# Substitutions in a nanobody against a rhodanese domain-containing protein

Our target is a rhodanese domain-containing protein from Flavobacteriaceae.

Target sequence: MKPIYLGVFLVLLMSCSTFYQDHVTLLEAPEFQKQISESDALQLIDVRTLKEFKEGAITGAVNMNLNDDDFQKQLATLDKEKPVYVYCRTGIRSKDATIIMAENGFEEIYELSGGYRSYKKD

Starting nanobody, numbered sequentially along the chain: DVQLVESGGGVVQPGGSLRLSCVASGYAVSDLIVGWYRQAPGKEREKVAHILRDGGANYADSAKGRFTISRDESKNTVYLQMNSLRPEDTAAYYCRALDVDSLARYWGQGTLVTVSS

The predicted pose of the binder on its target:
Amino acid sequence: MKPIYLGVFLVLLMSCSTFYQDHVTLLEAPEFQKQISESDALQLIDVRTLKEFKEGAITGAVNMNLNDDDFQKQLATLDKEKPVYVYCRTGIRSKDATIIMAENGFEEIYELSGGYRSYKKD
Amino acid sequence: DVQLVESGGGVVQPGGSLRLSCVASGYAVSDLIVGWYRQAPGKEREKVAHILRDGGANYADSAKGRFTISRDESKNTVYLQMNSLRPEDTAAYYCRALDVDSLARYWGQGTLVTVSS
């Protein structure tokens, strides 16, 4: 087991203030940015529409529209044992996406609190 | 607590259609992730379709093009329209609701669908 998972677990225990779900950690934008910038094999998923993605996205993101019929098939292209970072515009779609990801066997999921809107000023 | 009541199952000939209903109480269906699952004799339960809080729908490969999941918020009901039914669709069909805040999962009693060959 990698040391980073133990550190994340300890942080989760100290930060359980509002809501905890299996395998999902809600991150504020500064910590989200820090973690994705430090990731060796980044899995950063933008679950917004293609139109939204083309208008502006976090560097390194792959667009997987949550409402596409094949969203769950697209998840098969990811490594379920590695961290996945997920966001949408405001956090509503990404919350549902994290639930689907957890049910599809993802073991470590990070969600951007407040979505792309909180990450970048429009 | 969410309570779910399925209906609409029955016996139908191959190529026929059925519409399953899942009536929810205790929560608005628009606040839940709702799915249809099925379990054929001797097989594991499998997801057929789900509808997300924003109305986005997803389907298993076996259902694409033949089945449609939909939601009627005024009746607090989720439907599964099943067209072009085949003998392989014979199963007990279950509605599942998931509360995204608590992660609690609620199941209906199931409704039996039989497609006679």

Every structure and every effect on binding here is a computed prediction, not a measurement.

## Y59F

The Y59F mutant probably binds about as well as the starting design, our first reference. Y59, in the binder's CDR2, only grazes target D69. Phenylalanine makes no lasting contact, and framework K47 loses its hydrogen bond to target Q72. The tyrosine hydroxyl seems to contribute little, and the reference stays.

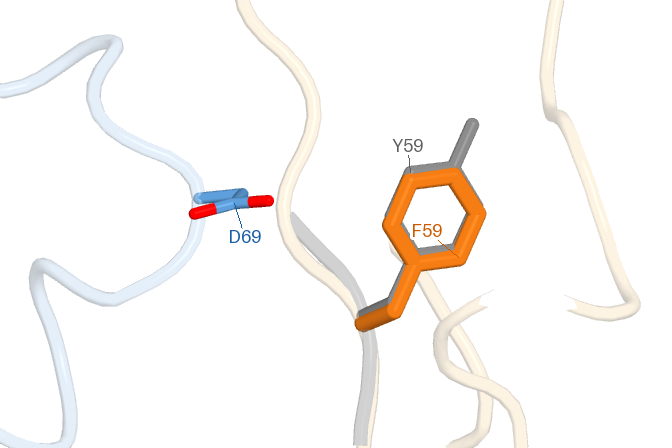
Y59F beside target D69, with the old side chain in gray, the new one in orange and the target in blue. Throughout, dashed lines are the polar contacts of just the one model drawn; only those that persist from model to model count as bonds in the text.

## R53K and A57V

The mutant with R53K and A57V, both in CDR2, is expected to lose much of its affinity. In the reference, R53 holds target D96 through a salt bridge and a backbone hydrogen bond, while A57 brushes target N67 and D69. The mutant cannot be placed reliably on the target. Lysine keeps the charge, so perhaps arginine's shape matters, or perhaps valine crowds the target loop. We keep neither.

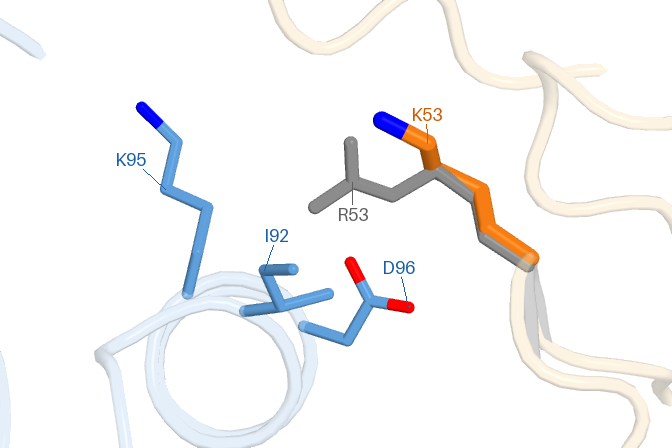
R53K laid onto the reference pose, near target I92, K95 and D96.

## R105E

For R105E, predicted affinity holds roughly steady. This charge reversal in CDR3 removes a salt bridge to target E103, and the glutamate finds no lasting partner. Meanwhile, binder R53 gains a hydrogen bond to the backbone of target I92, which may offset the loss. The reference keeps R105.

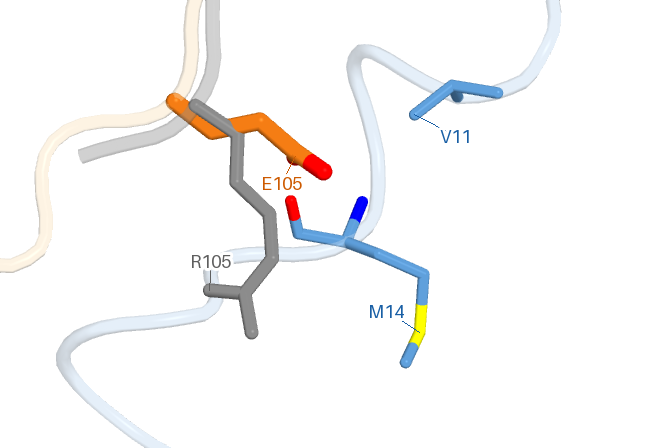
R105E, with the old binder laid onto the new pose, near target V11 and M14.

## L103F

The modeled complex suggests that L103F loosens binding. This CDR3 leucine rests against target I99. Phenylalanine keeps that contact and reaches target Y20, while binder K47 gains a salt bridge to target E103 and binder R53 a hydrogen bond to target I92's backbone. These added contacts do not explain the decline, and leucine stays.

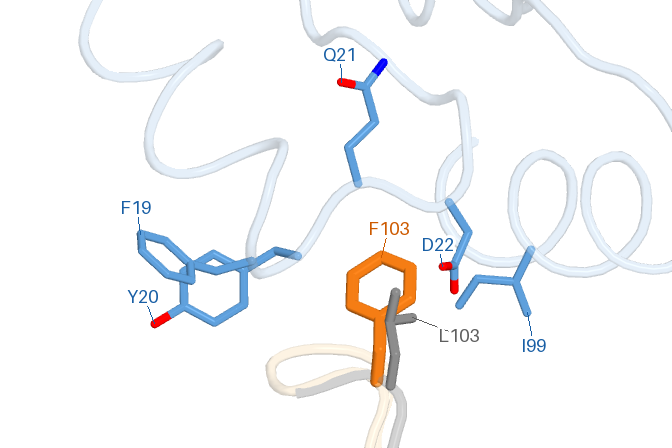
L103F among target F19, Y20, Q21, D22 and I99.

## L52F

With L52F, the nanobody is predicted to bind far better. In CDR2, L52 lies against target L66 and I100. Phenylalanine keeps both and also meets target D96, so the broader ring plausibly fills this largely hydrophobic patch more completely.

Its neighbors adjust too. Binder R53 now presses against target D96 and hydrogen-bonds to target I92's backbone, and binder D54 leans on target R93. Binder H50 loses its packing with target I100, and binder N58 its bond to target D68's backbone. This mutant becomes the reference.

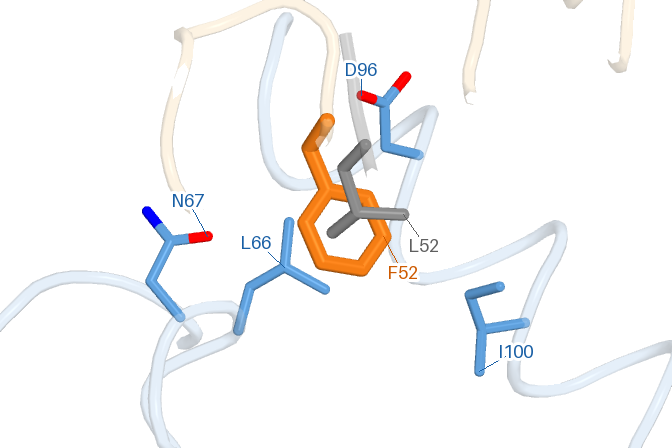
L52F with target L66, N67, D96 and I100.

## A104N and R105E

Together, A104N and R105E greatly weaken predicted binding. CDR3 position 104 has no stable contact before or after. In this reference, R105 lies against target Y20 as well as pairing with target E103. Both contacts go, along with binder K47's hydrogen bond to target Q72. Recall that R105E alone is tolerated in the starting design, so the cost may come from the new background or from the combination. The reference stands.

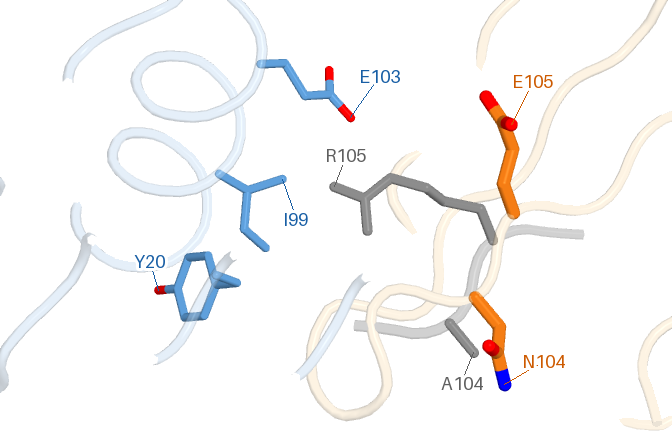
A104N and R105E near target Y20, I99 and E103.

## V34H and A104N

The mutant with V34H and A104N is predicted to bind better. Neither position, 34 in CDR1 or 104 in CDR3, holds a lasting target contact before or after. Elsewhere, binder I33 leaves target I99, and framework K64 loses both a salt bridge to target D70 and a like-charge approach to target K73. The contacts offer no clear explanation, though an indirect effect on loop shape is possible. Both substitutions enter the reference.

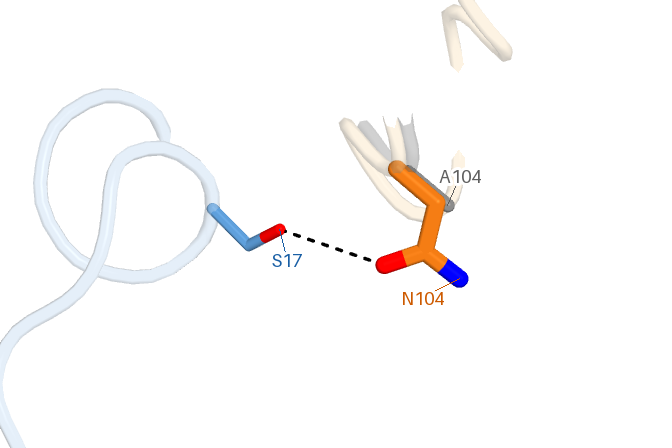
A104N near target S17.

## L98F and L103M

With L98F and L103M, we expect the nanobody to lose affinity. Both CDR3 leucines sit against target I99, as do their replacements. F98 also reaches target E103, where binder R105 loses its packing, and binder I33 regains target I99. The ring may displace R105, but we cannot separate its effect from the methionine's. Both leucines stay.

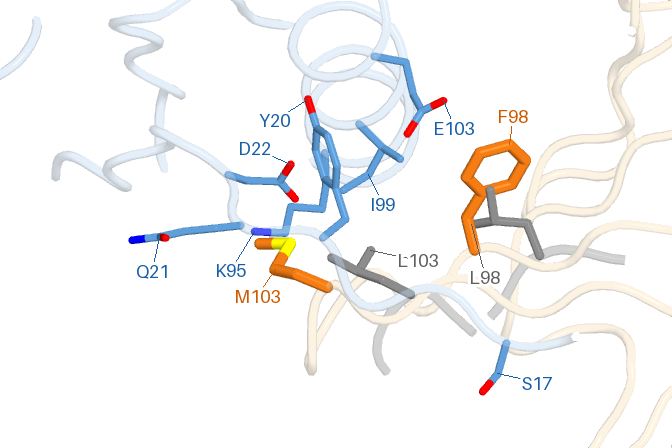
L98F and L103M with target Y20, D22, K95, I99 and E103.

## N58R

For N58R, computed affinity declines sharply. In the reference, this CDR2 asparagine hydrogen-bonds to the backbone of target L66. The mutant has no dependable bound arrangement. A short, neutral amide suits a close approach to a backbone, and a long, charged arginine probably cannot reproduce that geometry. We retain N58.

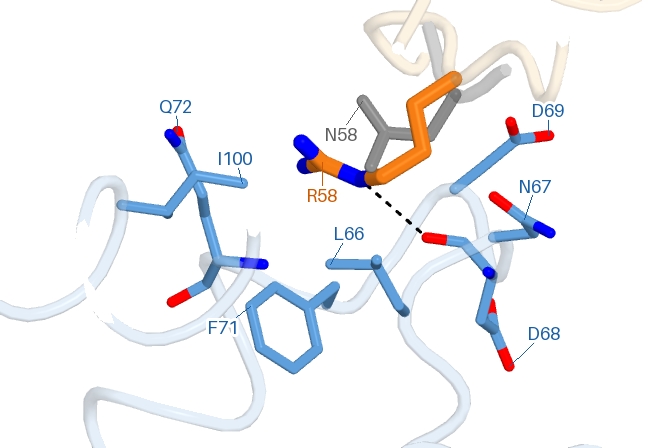
N58R beside target L66, N67, D68, D69 and Q72.

## I33H

The modeling suggests that I33H loosens binding drastically. I33, in CDR1, rests against target D96, and with histidine the binder's placement becomes uncertain. Binder F52 and R53 also converge on that aspartate, so a polar ring may disturb a closely fitted cluster. Isoleucine stays.

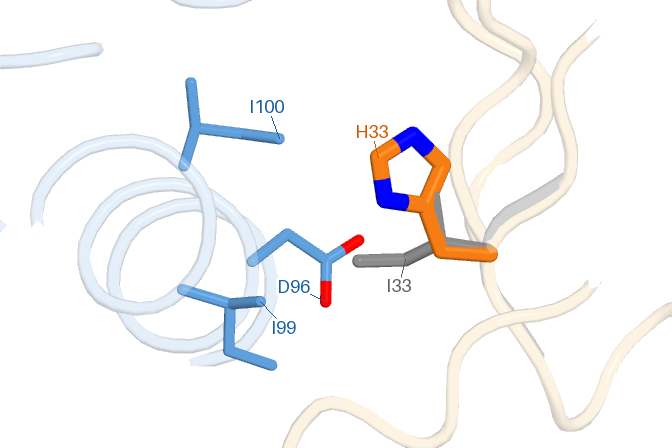
I33H laid onto the reference pose, near target D96, I99 and I100.

## H50P and D54N

If we make H50P and D54N, the nanobody is predicted to bind far worse. In CDR2, H50 only skims target Q72 and I100, whereas D54 hydrogen-bonds to target N67 and lies against target R93. No trustworthy complex emerges for the mutant. Proline could distort the strand leading into the loop, or losing a negative charge beside the target's arginine could be costly. Neither goes forward.

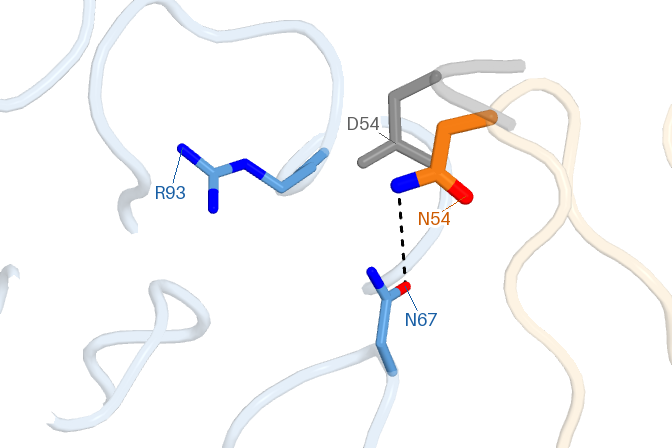
D54N with target N67 and R93.

## L98Y

L98Y leaves predicted binding essentially unchanged. Tyrosine preserves this CDR3 position's contact with target I99 and adds packing and a hydrogen bond to target E103. Around it, binder R105 shifts its packing from target E103 to Y20, and target I99 loses binder L103 but gains binder I33. It looks like an even trade, and the reference keeps leucine.

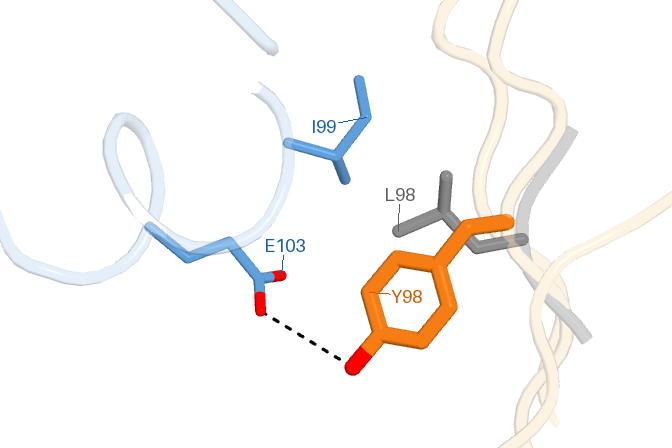
L98Y with target I99 and E103.

## Y59M and D101Y

The mutant with Y59M and D101Y is predicted to bind better. In this reference, CDR2 position 59 lies against target D69 and hydrogen-bonds to it through the binder's backbone, and methionine preserves both contacts. CDR3 position 101 has no stable partner either way, and binder L103 leaves target I99. The contacts do not account for the gain, nor can we credit either substitution alone. Both join the reference.

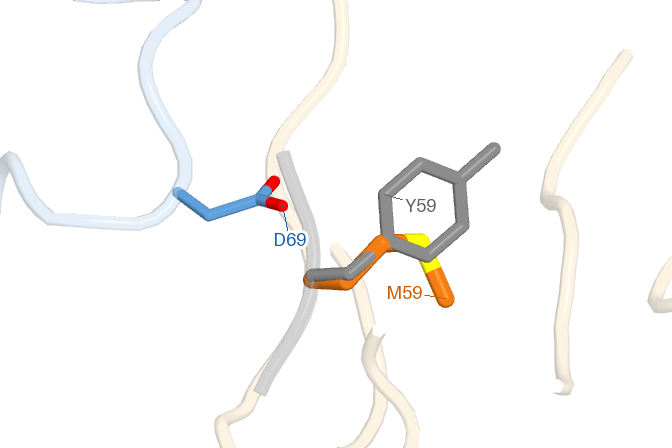
Y59M beside target D69.

## G56P and A57S

The mutant with G56P and A57S is expected to lose a great deal of affinity. Both CDR2 residues lightly touch target N67, and A57 also brushes target D68 and D69. Where the mutant would sit is unclear. Glycine allows backbone angles that proline forbids, so the turn may be distorted, although serine could contribute too. The reference stands.

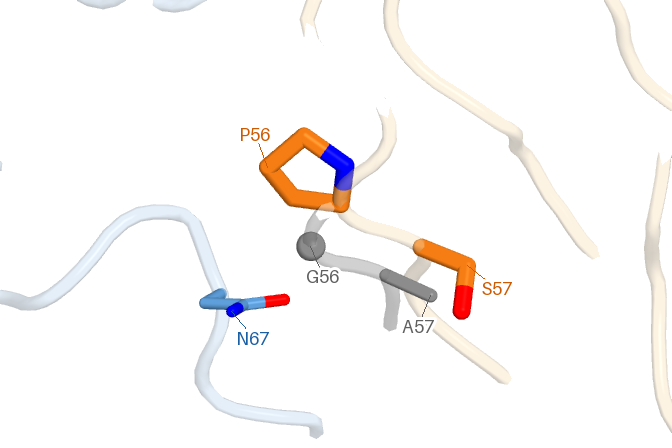
G56P and A57S near target N67.

## F52Y

For F52Y, modeled affinity declines. Tyrosine meets the same target residues as the CDR2 phenylalanine: L66, D96 and I100. The only chemical difference is a hydroxyl, which may be costly to bury in a largely hydrophobic spot where it gains no hydrogen bond to the target. Phenylalanine stays.

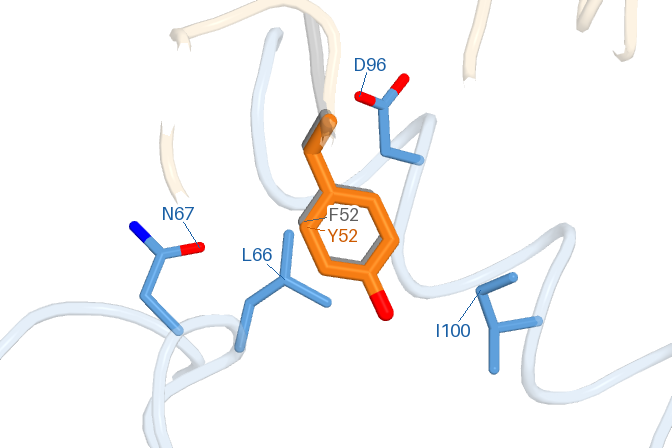
F52Y with target L66, N67, D96 and I100.

## A57L and R96Y

The modeling suggests that A57L with R96Y loosens binding severely. Binder A57, in CDR2, skims the target loop from N67 to D69, and binder R96, in CDR3, forms a salt bridge with target E103. The mutant settles into no convincing pose. Leucine may be too bulky, the lost charge pair may matter, or both. We keep neither.

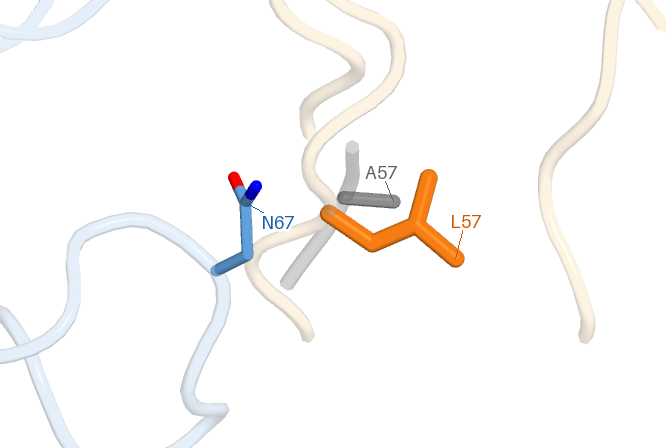
A57L laid onto the reference pose, near target N67.

## N58S and L103Q

With N58S and L103Q, the nanobody is predicted to bind far worse. In CDR2, serine loses asparagine's hydrogen bond to target L66's backbone and merely grazes target D68 and D69. In CDR3, position 103 moves from target D22 to I99. Serine may be too short, which fits the need for precise geometry suggested by N58R, but glutamine may share the cost. The reference is unchanged.

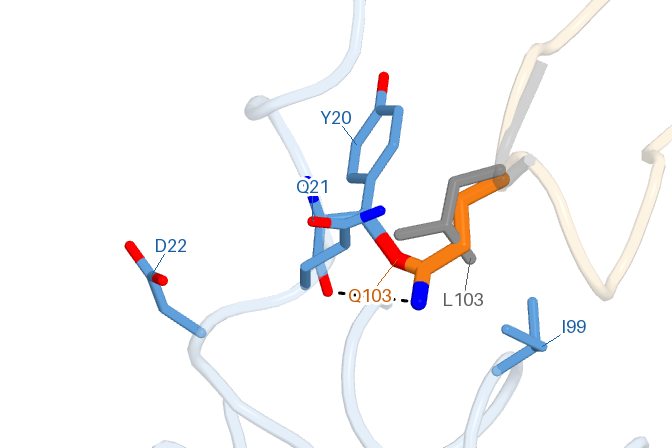
L103Q among target Y20, Q21, D22 and I99.

## I33P and R53Y

I33P and R53Y together weaken predicted binding dramatically. Both original residues, in CDR1 and CDR2 respectively, press against target D96. R53 also supplies a salt bridge and a backbone hydrogen bond there, and bonds to target I92's backbone. We get no reliable complex for the mutant. Tyrosine cannot replace the charge pair, and proline may reshape CDR1. Neither is kept.

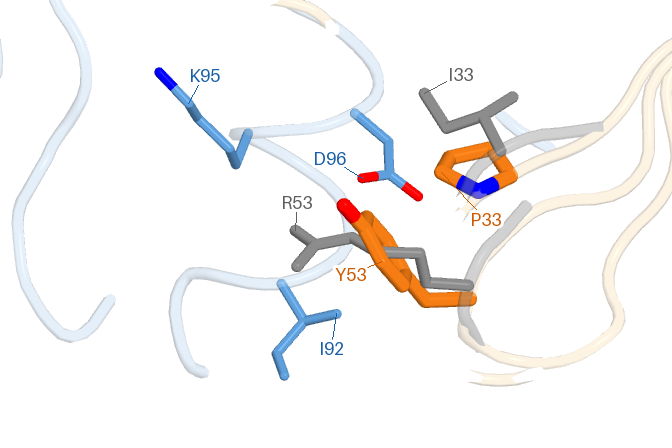
I33P and R53Y laid onto the reference pose, near target I92, K95 and D96.

## What this target wants from a binder

Our best design carries V34H, L52F, Y59M, D101Y and A104N, and is predicted to bind far better than the start.

Final sequence: DVQLVESGGGVVQPGGSLRLSCVASGYAVSDLIHGWYRQAPGKEREKVAHIFRDGGANMADSAKGRFTISRDESKNTVYLQMNSLRPEDTAAYYCRALDVYSLNRYWGQGTLVTVSS

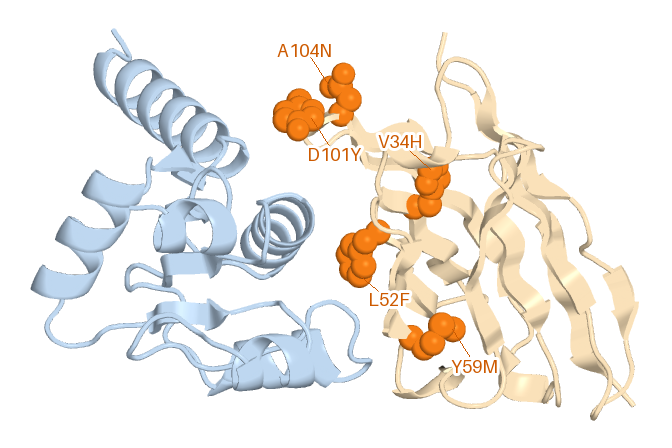
The whole final complex, with the target pale blue, the binder pale orange and the side chains that differ from the start as orange spheres.

The predictions favor an interface built around CDR2. At binder position 52, they prefer a nonpolar aromatic ring against target L66, D96 and I100, with phenylalanine ahead of both leucine and tyrosine. They favor I33 against target D96, and the short amide of N58 at target L66's backbone. They also support keeping R53 on target D96 and D54 by target N67 and R93, though that evidence comes only from paired substitutions.

In CDR3, the favored design covers target I99 with hydrophobic L98 and V100, and meets target E103 with positive R96 and R105. Position 98 tolerates tyrosine, and the need for R105 seems to depend on context. Framework K47, D61 and K64 add polar contacts with target Q72, K73 and D70.

What should we avoid? The predictions disfavor histidine at binder position 33, arginine at 58 and phenylalanine at 103. Less directly, they warn against prolines at 33, 50 and 56 and larger side chains at 57. And they give us no reason to chase extra contacts for their own sake: some mutants add contacts and lose predicted affinity, while others gain it without any new contact.